Target, a C1q domain-containing protein from the pufferfish family (possibly a single domain of it): AQFFRACGWTLNSCHVEVWCLFPTGVLFTAVLQTGGNVGPFQGDTTLIFNRAITNVGEAYDISTGLFKAPVTGYYCFSFSYQADKREQSGLTLMKNSEAIVKAFNSNKPGSQHVDNASSTACLELQQGDKVSVVLPNGCHVCGIGGTTSFTGFLISKA

Starting nanobody: QVQLQESGGGLVQAGGSLRLSCAASGSSVSTNIVTWYRQAPGKQREWVATMLENGNIYYASSVEGRFTLSRDNAKNTVYLQMNSLKPEDTAVYYCNLYKGDKHYWGQGTQVTVSS

The two are predicted to dock like this:
């Protein structure tokens, strides 16, 4: 919960602090808005989801591509991507330097449809832990129309 | 202590070019994330371009193909080359360096593009 300052009294002034309960939330959804494919890059590369649809609590940094846990607690993260089926594609969800869950597409002969994939993980994080999405070396994803996205939110404080 | 100084802004006619510089001290541009933002009068600050530690570069869709981010490690400076400038590129341009979970900002440089 988010608190306003409550009214208070002192000996030499009337000082009223008002506490209002706002929902305390940590929630973001961000998309790639680059105008084309992202990647392939040389080396594994943190993706920067550069357009925040929602960023309550401001824990996702659109300039670095990093989520930083503002409180210790349980969080859920999900990514989804679209990619050309003729190209290698995949993403890895990272906690700090540790790979947590991945999604990849393999080629399928005879199809003209683009590929879509997603992965989701719920994690216990300590305050200051970082979560990101990495594009593996040689992979690509689509950066048009919000077809590649990253979402995260706090479930509960620990 | 990290300090950033932007320079290279000015007045230019539409279709023209400018090169902005962000000179850093107290930290290296080659080992940190460096980002350009811009803010037009009465508008929120807008992300422009980011260079990651590994040298990969991301651009906002509004500037891709016209702006180029580069760095000179010997001068500890990041450059934003702005070509084919449009009146909507008019803004104060800010350099940002991300280090140690903190953002460090320069004071900004004014770019004005006349029609």
């Amino acid at each position: 919960a988010q608190f306003f300052r409550a009214c208070g009294w002192t000996l030499n002034s009337c000082h009223v602090e008002v506490w209002c309960l706002f929902p305390t939330g940590v929630l973001f959804t961000a998309v790639l808005q680059t105008g084309g494919n992202v990647g392939p890059f040389q080396g594994d590369t943190t993706l920067i989801f550069n357009r925040a649809i929602t960023n309550v609590g401001e824990a996702y940094d659109i300039s670095t591509g990093l989520f930083k846990a503002p409180v210790t607690g349980y969080y859920c993260f999900s990514f989804s991507y679209q990619a050309d089926k003729r190209e290698q594609s995949g993403l890895t969800l990272m906690k700090n330097s540790e790979a947590i869950v991945k999604a990849f597409n393999s080629n399928k002969p005879g199809s003209q449809h683009v590929d879509n994939a997603s992965s989701t993980a719920c994690l216990e994080l300590q305050q200051g832990d970082k979560v990101s999405v990495v594009l593996p070396n040689g992979c690509h994803v689509c950066g048009i129309g919000g077809t590649t996205s990253f979402t995260g939110f706090l479930i509960s404080k620990a | 202590q990290v300090q950033l100084q932007e320079s290279g802004g000015g007045l230019v006619q539409a279709g023209g070019s400018l090169r902005l510089s962000c000179a850093a001290s107290g930290s290296s541009v080659s080992t940190n994330i460096v980002t350009w933002y811009r803010q037009a009068p009465g508008k929120q600050r807008e992300w422009v371009a980011t260079m990651l530690e590994n040298g990969n570069i991301y651009y906002a869709s509004s500037v891709e193909g016209r702006f180029t981010l580069s760095r000179d490690n010997a001068k500890n400076t990041v450059y934003l080359q702005m070509n084919s400038l449009k009146p909507e590129d008019t803004a104060v341009y800010y350099c940002n360096l991300y280090k140690g979970d903190k953002h460090y900002w320069g004071q900004g440089t004014q770019v004005t593009v006349s029609s």

The site is mostly loops, spanning target residues 32–50 and 61–66, with Lys68 and Lys130 on strands. The nanobody's CDR2 lies against the target's Val38, Phe41, Leu47 and Ile48, while CDR1 and CDR3 meet the stretch around Ser63 and Thr64. Numbering is sequential along each chain, and every change is made in the binder. All structures and binding outcomes here are computed, and none has been measured.

Each design is compared with the parent sequence, meaning the best one so far. The first, Asp101Gly, is predicted to destabilize the complex severely. Asp101, in CDR3, forms a salt bridge with the target's Lys130. Glycine has no side chain to pair with the lysine, and the variant finds no reliable binding position.

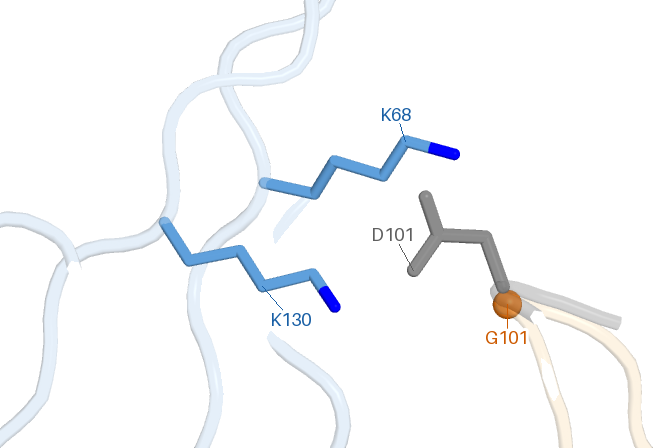
Asp101Gly beside Lys68 and Lys130, with the old side chain in gray, the new one in orange and target residues in blue. Each close-up shows one of several predicted models, with close polar atoms joined by dashes; the text counts only contacts that most of the models share.

Asp101Glu is a poorer predicted binder. It keeps the negative charge but carries it one carbon farther out, and its placement on the target is uncertain. Reach may matter here as well as charge.

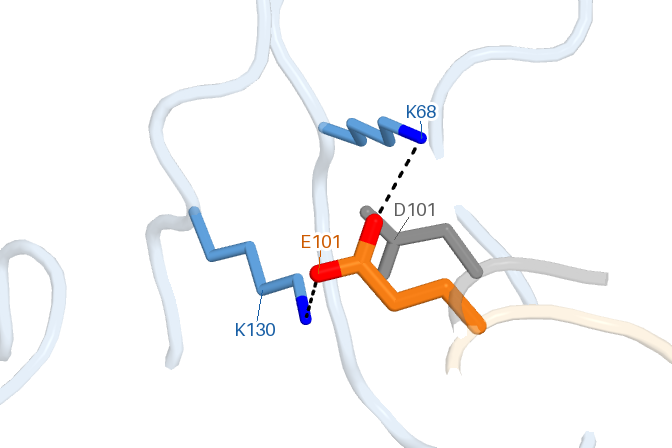
Asp101Glu with the target's Lys68 and Lys130.

With Tyr58Asp + His103Phe, computed binding goes down sharply. Tyr58, in CDR2, rests on the target's Val38, Phe41, Leu47 and Ile48 and hydrogen-bonds to the Thr46 backbone. His103, in CDR3, hydrogen-bonds to the target's Asp61. No convincing complex emerges, and either a charge on that greasy patch or the loss of histidine's polar ring could be responsible.

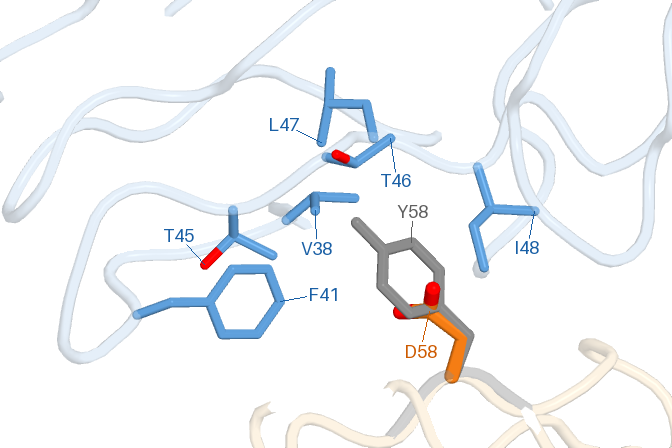
Tyr58Asp laid onto the parent's pose, with target residues including Val38, Phe41, Leu47 and Ile48.

Tyr98Arg is expected to hurt badly. The CDR3 tyrosine sits against the target's Thr64, and a flexible, charged arginine is probably a poor substitute for its flat ring. The variant has no dependable pose to inspect.

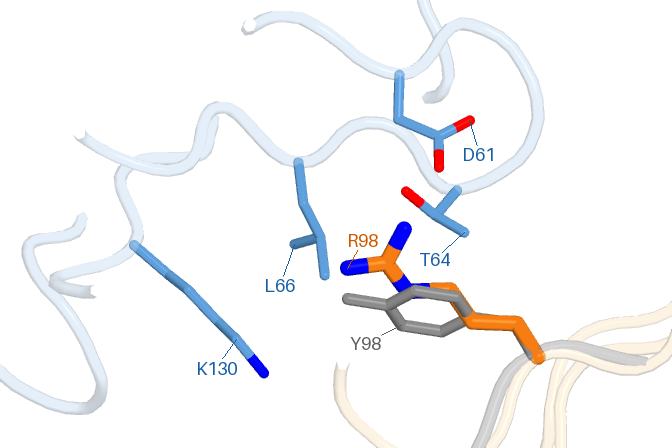
Tyr98Arg laid onto the parent's pose, near the target's Asp61, Thr64, Leu66 and Lys130.

Tyr98Phe is predicted to be harmful. The ring that meets the target's Thr64 survives, yet the binding arrangement becomes uncertain. This suggests that the hydroxyl matters, although the parent's contacts do not show why.

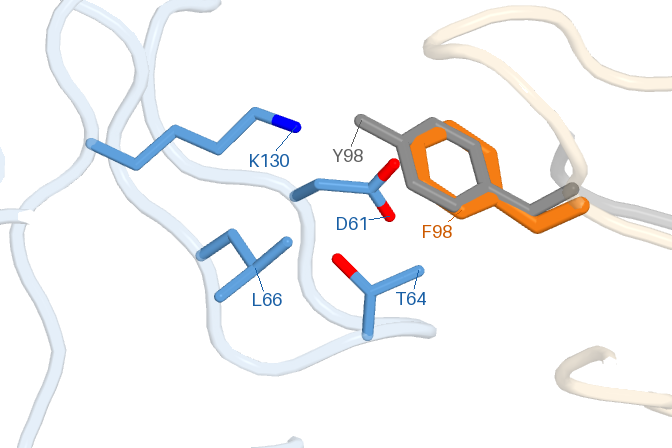
Tyr98Phe with the target's Asp61, Thr64, Leu66 and Lys130.

Computed binding goes down with Thr50Leu. This CDR2 threonine lies against the target's Ile48, a seemingly good partner for leucine, but the variant does not settle clearly onto the site. The larger side chain may lack room.

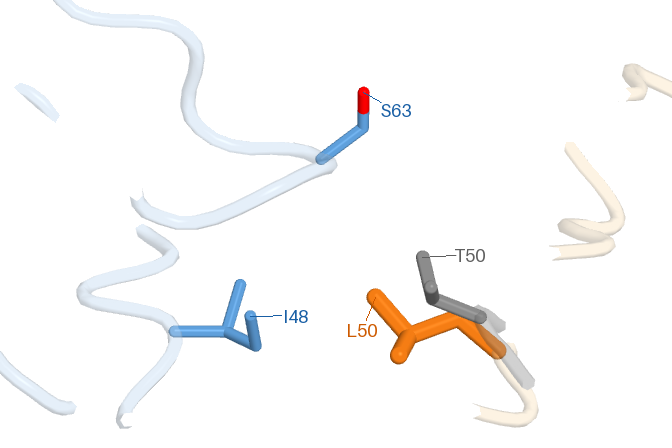
Thr50Leu near the target's Ile48 and Ser63.

Tyr58Met is predicted to stabilize the complex greatly. Methionine keeps contact with the target's Val38, Leu47 and Ile48, giving up Phe41 and the Thr46 hydrogen bond. Its flexible, nonpolar chain may let the surrounding residues seat better. The binder's Trp47 now reaches Ile48, and its Asn54 and Asn56 hydrogen-bond to the target backbone at Asp44 and Gln42, respectively, although its Leu52 eases off Ile48 and Asn56 no longer packs against Thr45. This design becomes the parent sequence.

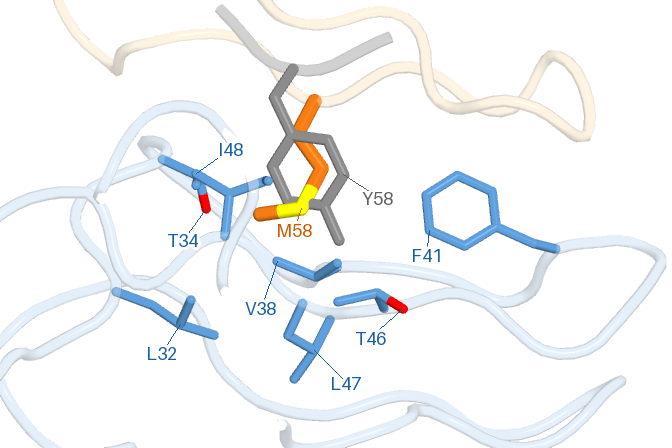
Tyr58Met among target residues including Val38, Phe41, Thr46, Leu47 and Ile48.

Ile57Thr is expected to hurt. Both side chains at this CDR2 position only graze the target's Phe41, and the binder's Glu64 even gains a hydrogen bond to the target's Gly35 backbone. The contacts do not explain the loss, and the change is dropped.

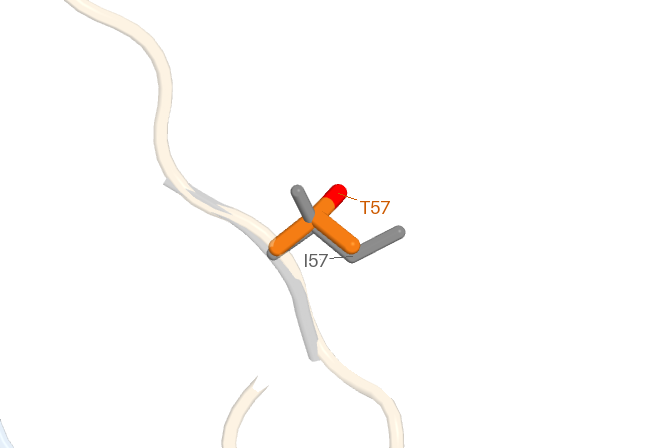
Ile57Thr, with no target residue close enough to draw.

Asn54Lys + Tyr98Trp is a much poorer predicted binder, with no trustworthy pose. It replaces the CDR2 asparagine bonded to the target's Asp44 backbone, and it enlarges the ring that now rests on the target's Thr64 and Leu66. Either change could be the cause.

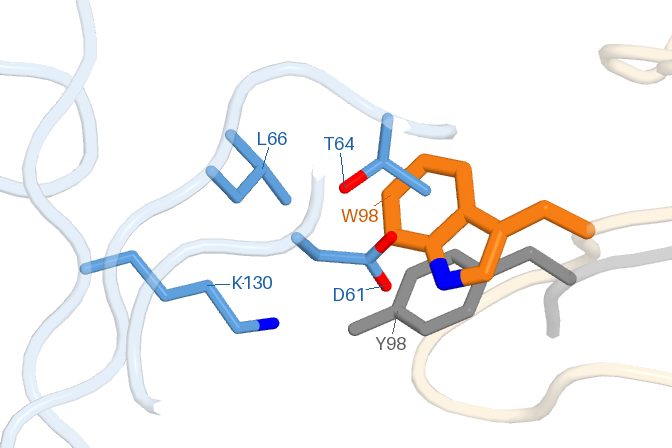
Tyr98Trp with the target's Asp61, Thr64, Leu66 and Lys130.

Leu52Met + Ile57Ala is predicted to be helpful. In CDR2, Leu52 only skims the target, whereas the longer methionine settles against Thr46 and Ile48. Ala57 stays at the fringe of the target's Phe41, and the binder's Asn54 gains a hydrogen bond to Thr45. This design alone cannot divide the credit, and both changes enter the parent sequence.

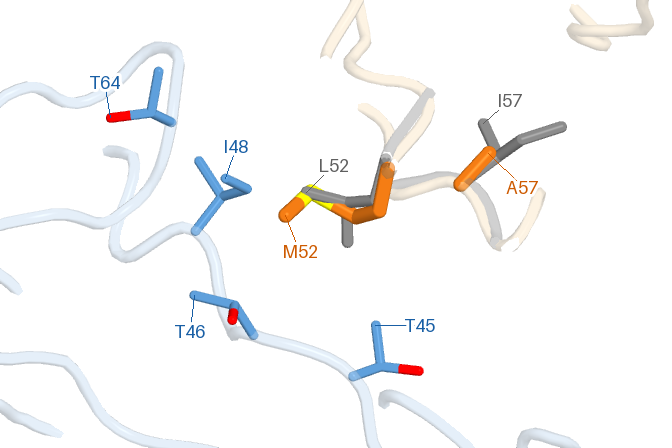
Leu52Met + Ile57Ala, with the target's Thr45, Thr46, Ile48 and Thr64.

Tyr59Thr is predicted to be harmless, with no real gain. The CDR2 tyrosine brushes the target's Gln33 and Thr34, and threonine brushes only Thr34, so little seems to depend on this ring. The parent sequence keeps Tyr59.

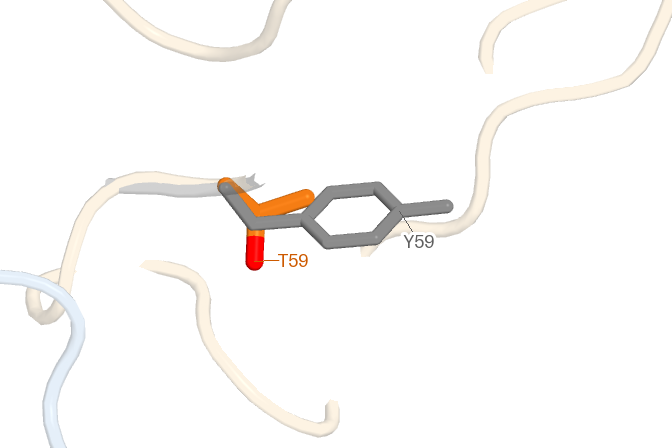
Tyr59Thr, with no target residue near enough to be shown.

Tyr98Ser is predicted to destabilize the complex markedly. Serine is too short to cover the target's Thr64 and Leu66, and the binder's Thr35 and Tyr37 also lose contacts with the target's Ser63. New packing by binder residues 33, 47 and 52 does not compensate. Taken with the phenylalanine result, this suggests that position 98 needs ring and hydroxyl together.

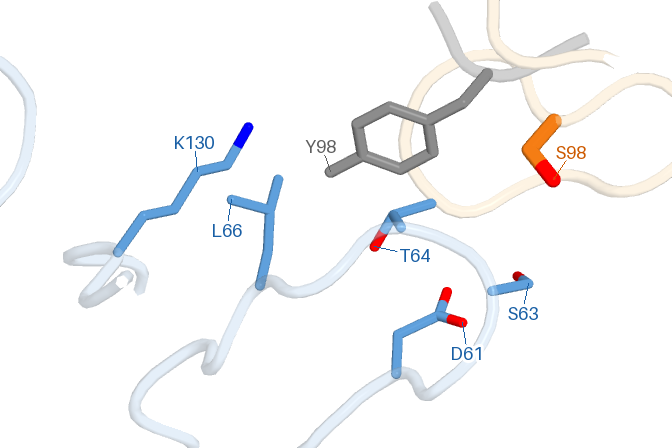
Tyr98Ser near the target's Asp61, Ser63, Thr64, Leu66 and Lys130.

His103Asn sends computed binding steeply down. Asparagine keeps the hydrogen bond to the target's Asp61 and adds one to Ser63, while the binder's Asp101 gains packing against Lys68. These contacts do not account for the drop. Histidine's shape, or its ability to carry a positive charge beside an aspartate, may be what counts.

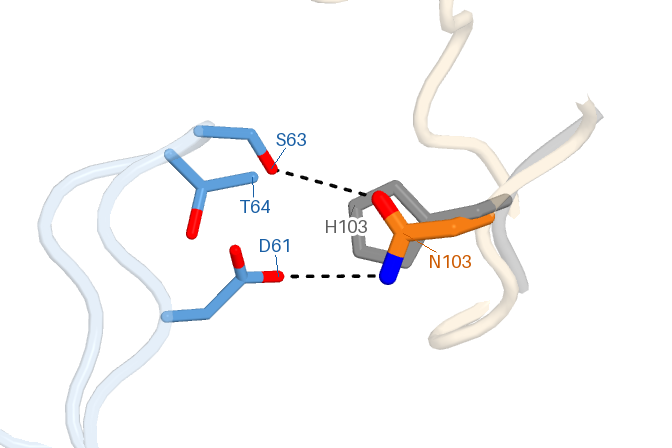
His103Asn with the target's Asp61, Ser63 and Thr64.

Met52Leu leaves computed binding about level. The restored leucine loses methionine's packing on the target's Thr46 and Ile48, and the binder's Glu64 picks up a hydrogen bond to the Gly35 backbone. Since Ala57 is still present, the earlier paired gain probably owes more to Ile57Ala, despite its scant contact. Met52 stays in the parent sequence.

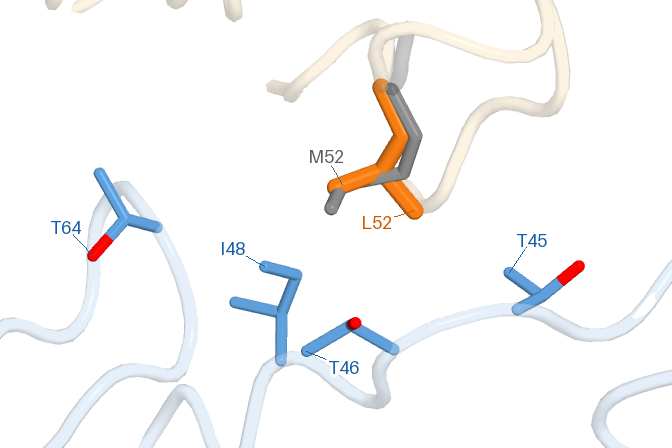
Met52Leu beside the target's Thr45, Thr46, Ile48 and Thr64.

Asp101Trp is predicted to be very harmful. In the current parent, the aspartate forms salt bridges with both Lys68 and Lys130 of the target. Tryptophan lies against these lysines and Gly128 but cannot balance their charge. As with glycine and glutamate, the result points to a need for a short acidic side chain.

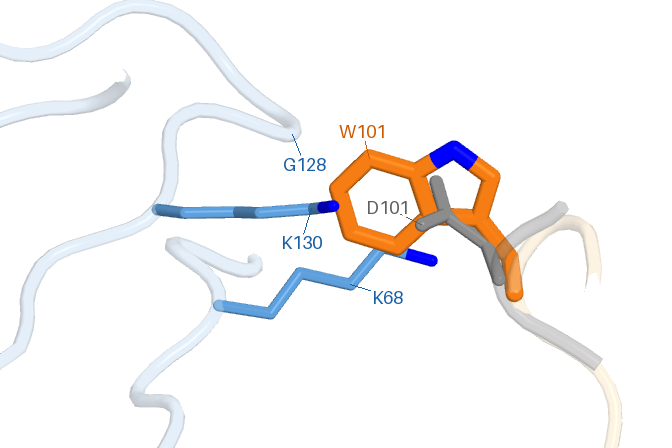
Asp101Trp with the target's Lys68, Gly128 and Lys130.

Thr50Ala is a better predicted binder. Alanine gives up threonine's hydrogen bond to the target's Ser63 backbone and hardly reaches Ile48, and the binder's Met52 loses its packing on Thr46. In exchange, the framework engages: Tyr37 hydrogen-bonds to the target's Ser63, and Trp47 packs against Ile62 and bonds to its backbone. A small residue may let the surfaces close, which would also fit the leucine result. Ala50 joins the parent sequence.

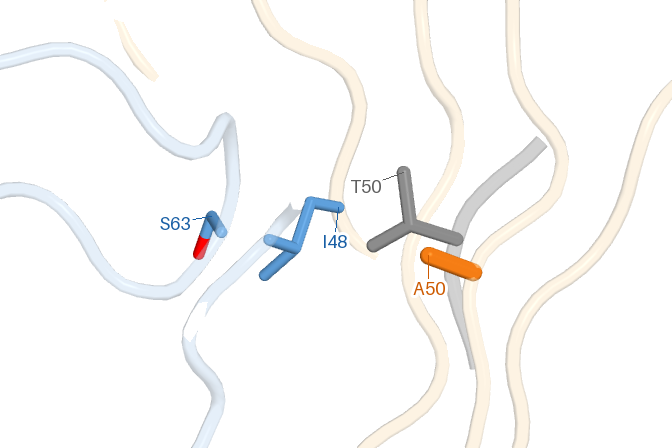
Thr50Ala near the target's Ile48 and Ser63.

Asn56Tyr + His103Ala is expected to hurt a great deal. Tyrosine keeps Asn56's contact with the target's Phe41 but loses its hydrogen bonds to Thr45 and the Gln42 backbone. Alanine abandons the target's Asp61, which the binder's Tyr98 takes up instead, and the binder's Asn54 and Met58 slip from Asp44 and Val38. With polar contacts lost in both CDR2 and CDR3, neither change can be singled out.

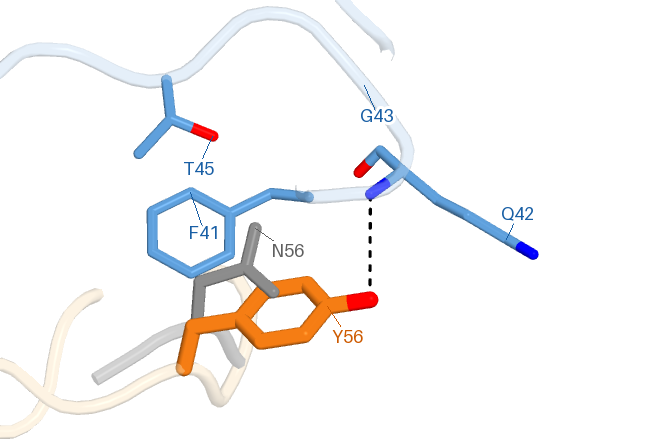
Asn56Tyr with the target's Phe41, Gln42, Gly43 and Thr45.

Asn56His + Asn96Lys is predicted to destabilize the complex. Histidine keeps the target's Phe41 and Gln42 but loses the Thr45 hydrogen bond. In CDR3, Lys96 bonds to the target's Ser63, which Asn96 only approached, while the binder's Tyr37 loses its own bond there. The binder's Asn54 and Met58 also let go of Asp44 and Leu47. The larger side chains may disturb an existing network, though their effects cannot be separated.

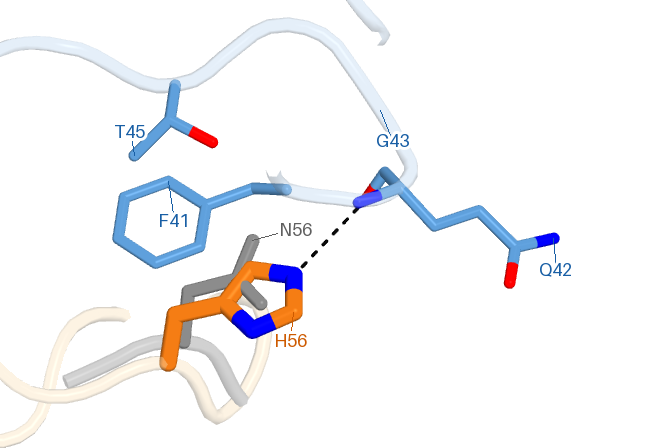
Asn56His beside the target's Phe41, Gln42, Gly43 and Thr45.

The best design overall carries Thr50Ala + Leu52Met + Ile57Ala + Tyr58Met, all in CDR2. It is a far better predicted binder than the starting nanobody, and its interface is modelled with confidence.

Final sequence: QVQLQESGGGLVQAGGSLRLSCAASGSSVSTNIVTWYRQAPGKQREWVAAMMENGNAMYASSVEGRFTLSRDNAKNTVYLQMNSLKPEDTAVYYCNLYKGDKHYWGQGTQVTVSS

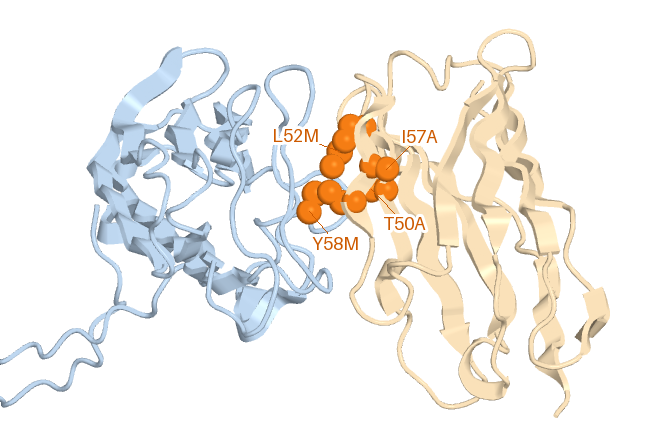
The whole final complex, with the target in pale blue, the binder in pale orange and the changed side chains as orange spheres.

Against this target, the predictions favor keeping the CDR3 anchors as they are: a short acid, Asp101, for the target's Lys68 and Lys130; Tyr98 over Thr64 and Leu66; and His103 facing Asp61. Even close relatives of these side chains lower computed binding. Around the target's Ser63 and Thr64, the binder's Ile33, Thr35 and Tyr37 add support, and its Trp47 spans the target's Ile48, Asn50 and Ile62.

In CDR2, the predictions favor a flexible, nonpolar methionine at 58 for the target's Val38, Leu47 and Ile48, and small alanines at 50 and 57. Position 52 accepts methionine or leucine, and 59 accepts tyrosine or threonine. The asparagines at 54 and 56 hydrogen-bond to the target loop from Gln42 to Thr45 and look worth keeping, though they were only replaced alongside other changes. The things to avoid are bulk at 50, threonine at 57 and any trade of a CDR3 anchor for extra contacts, since a design can touch more of this target and still be predicted to bind less well.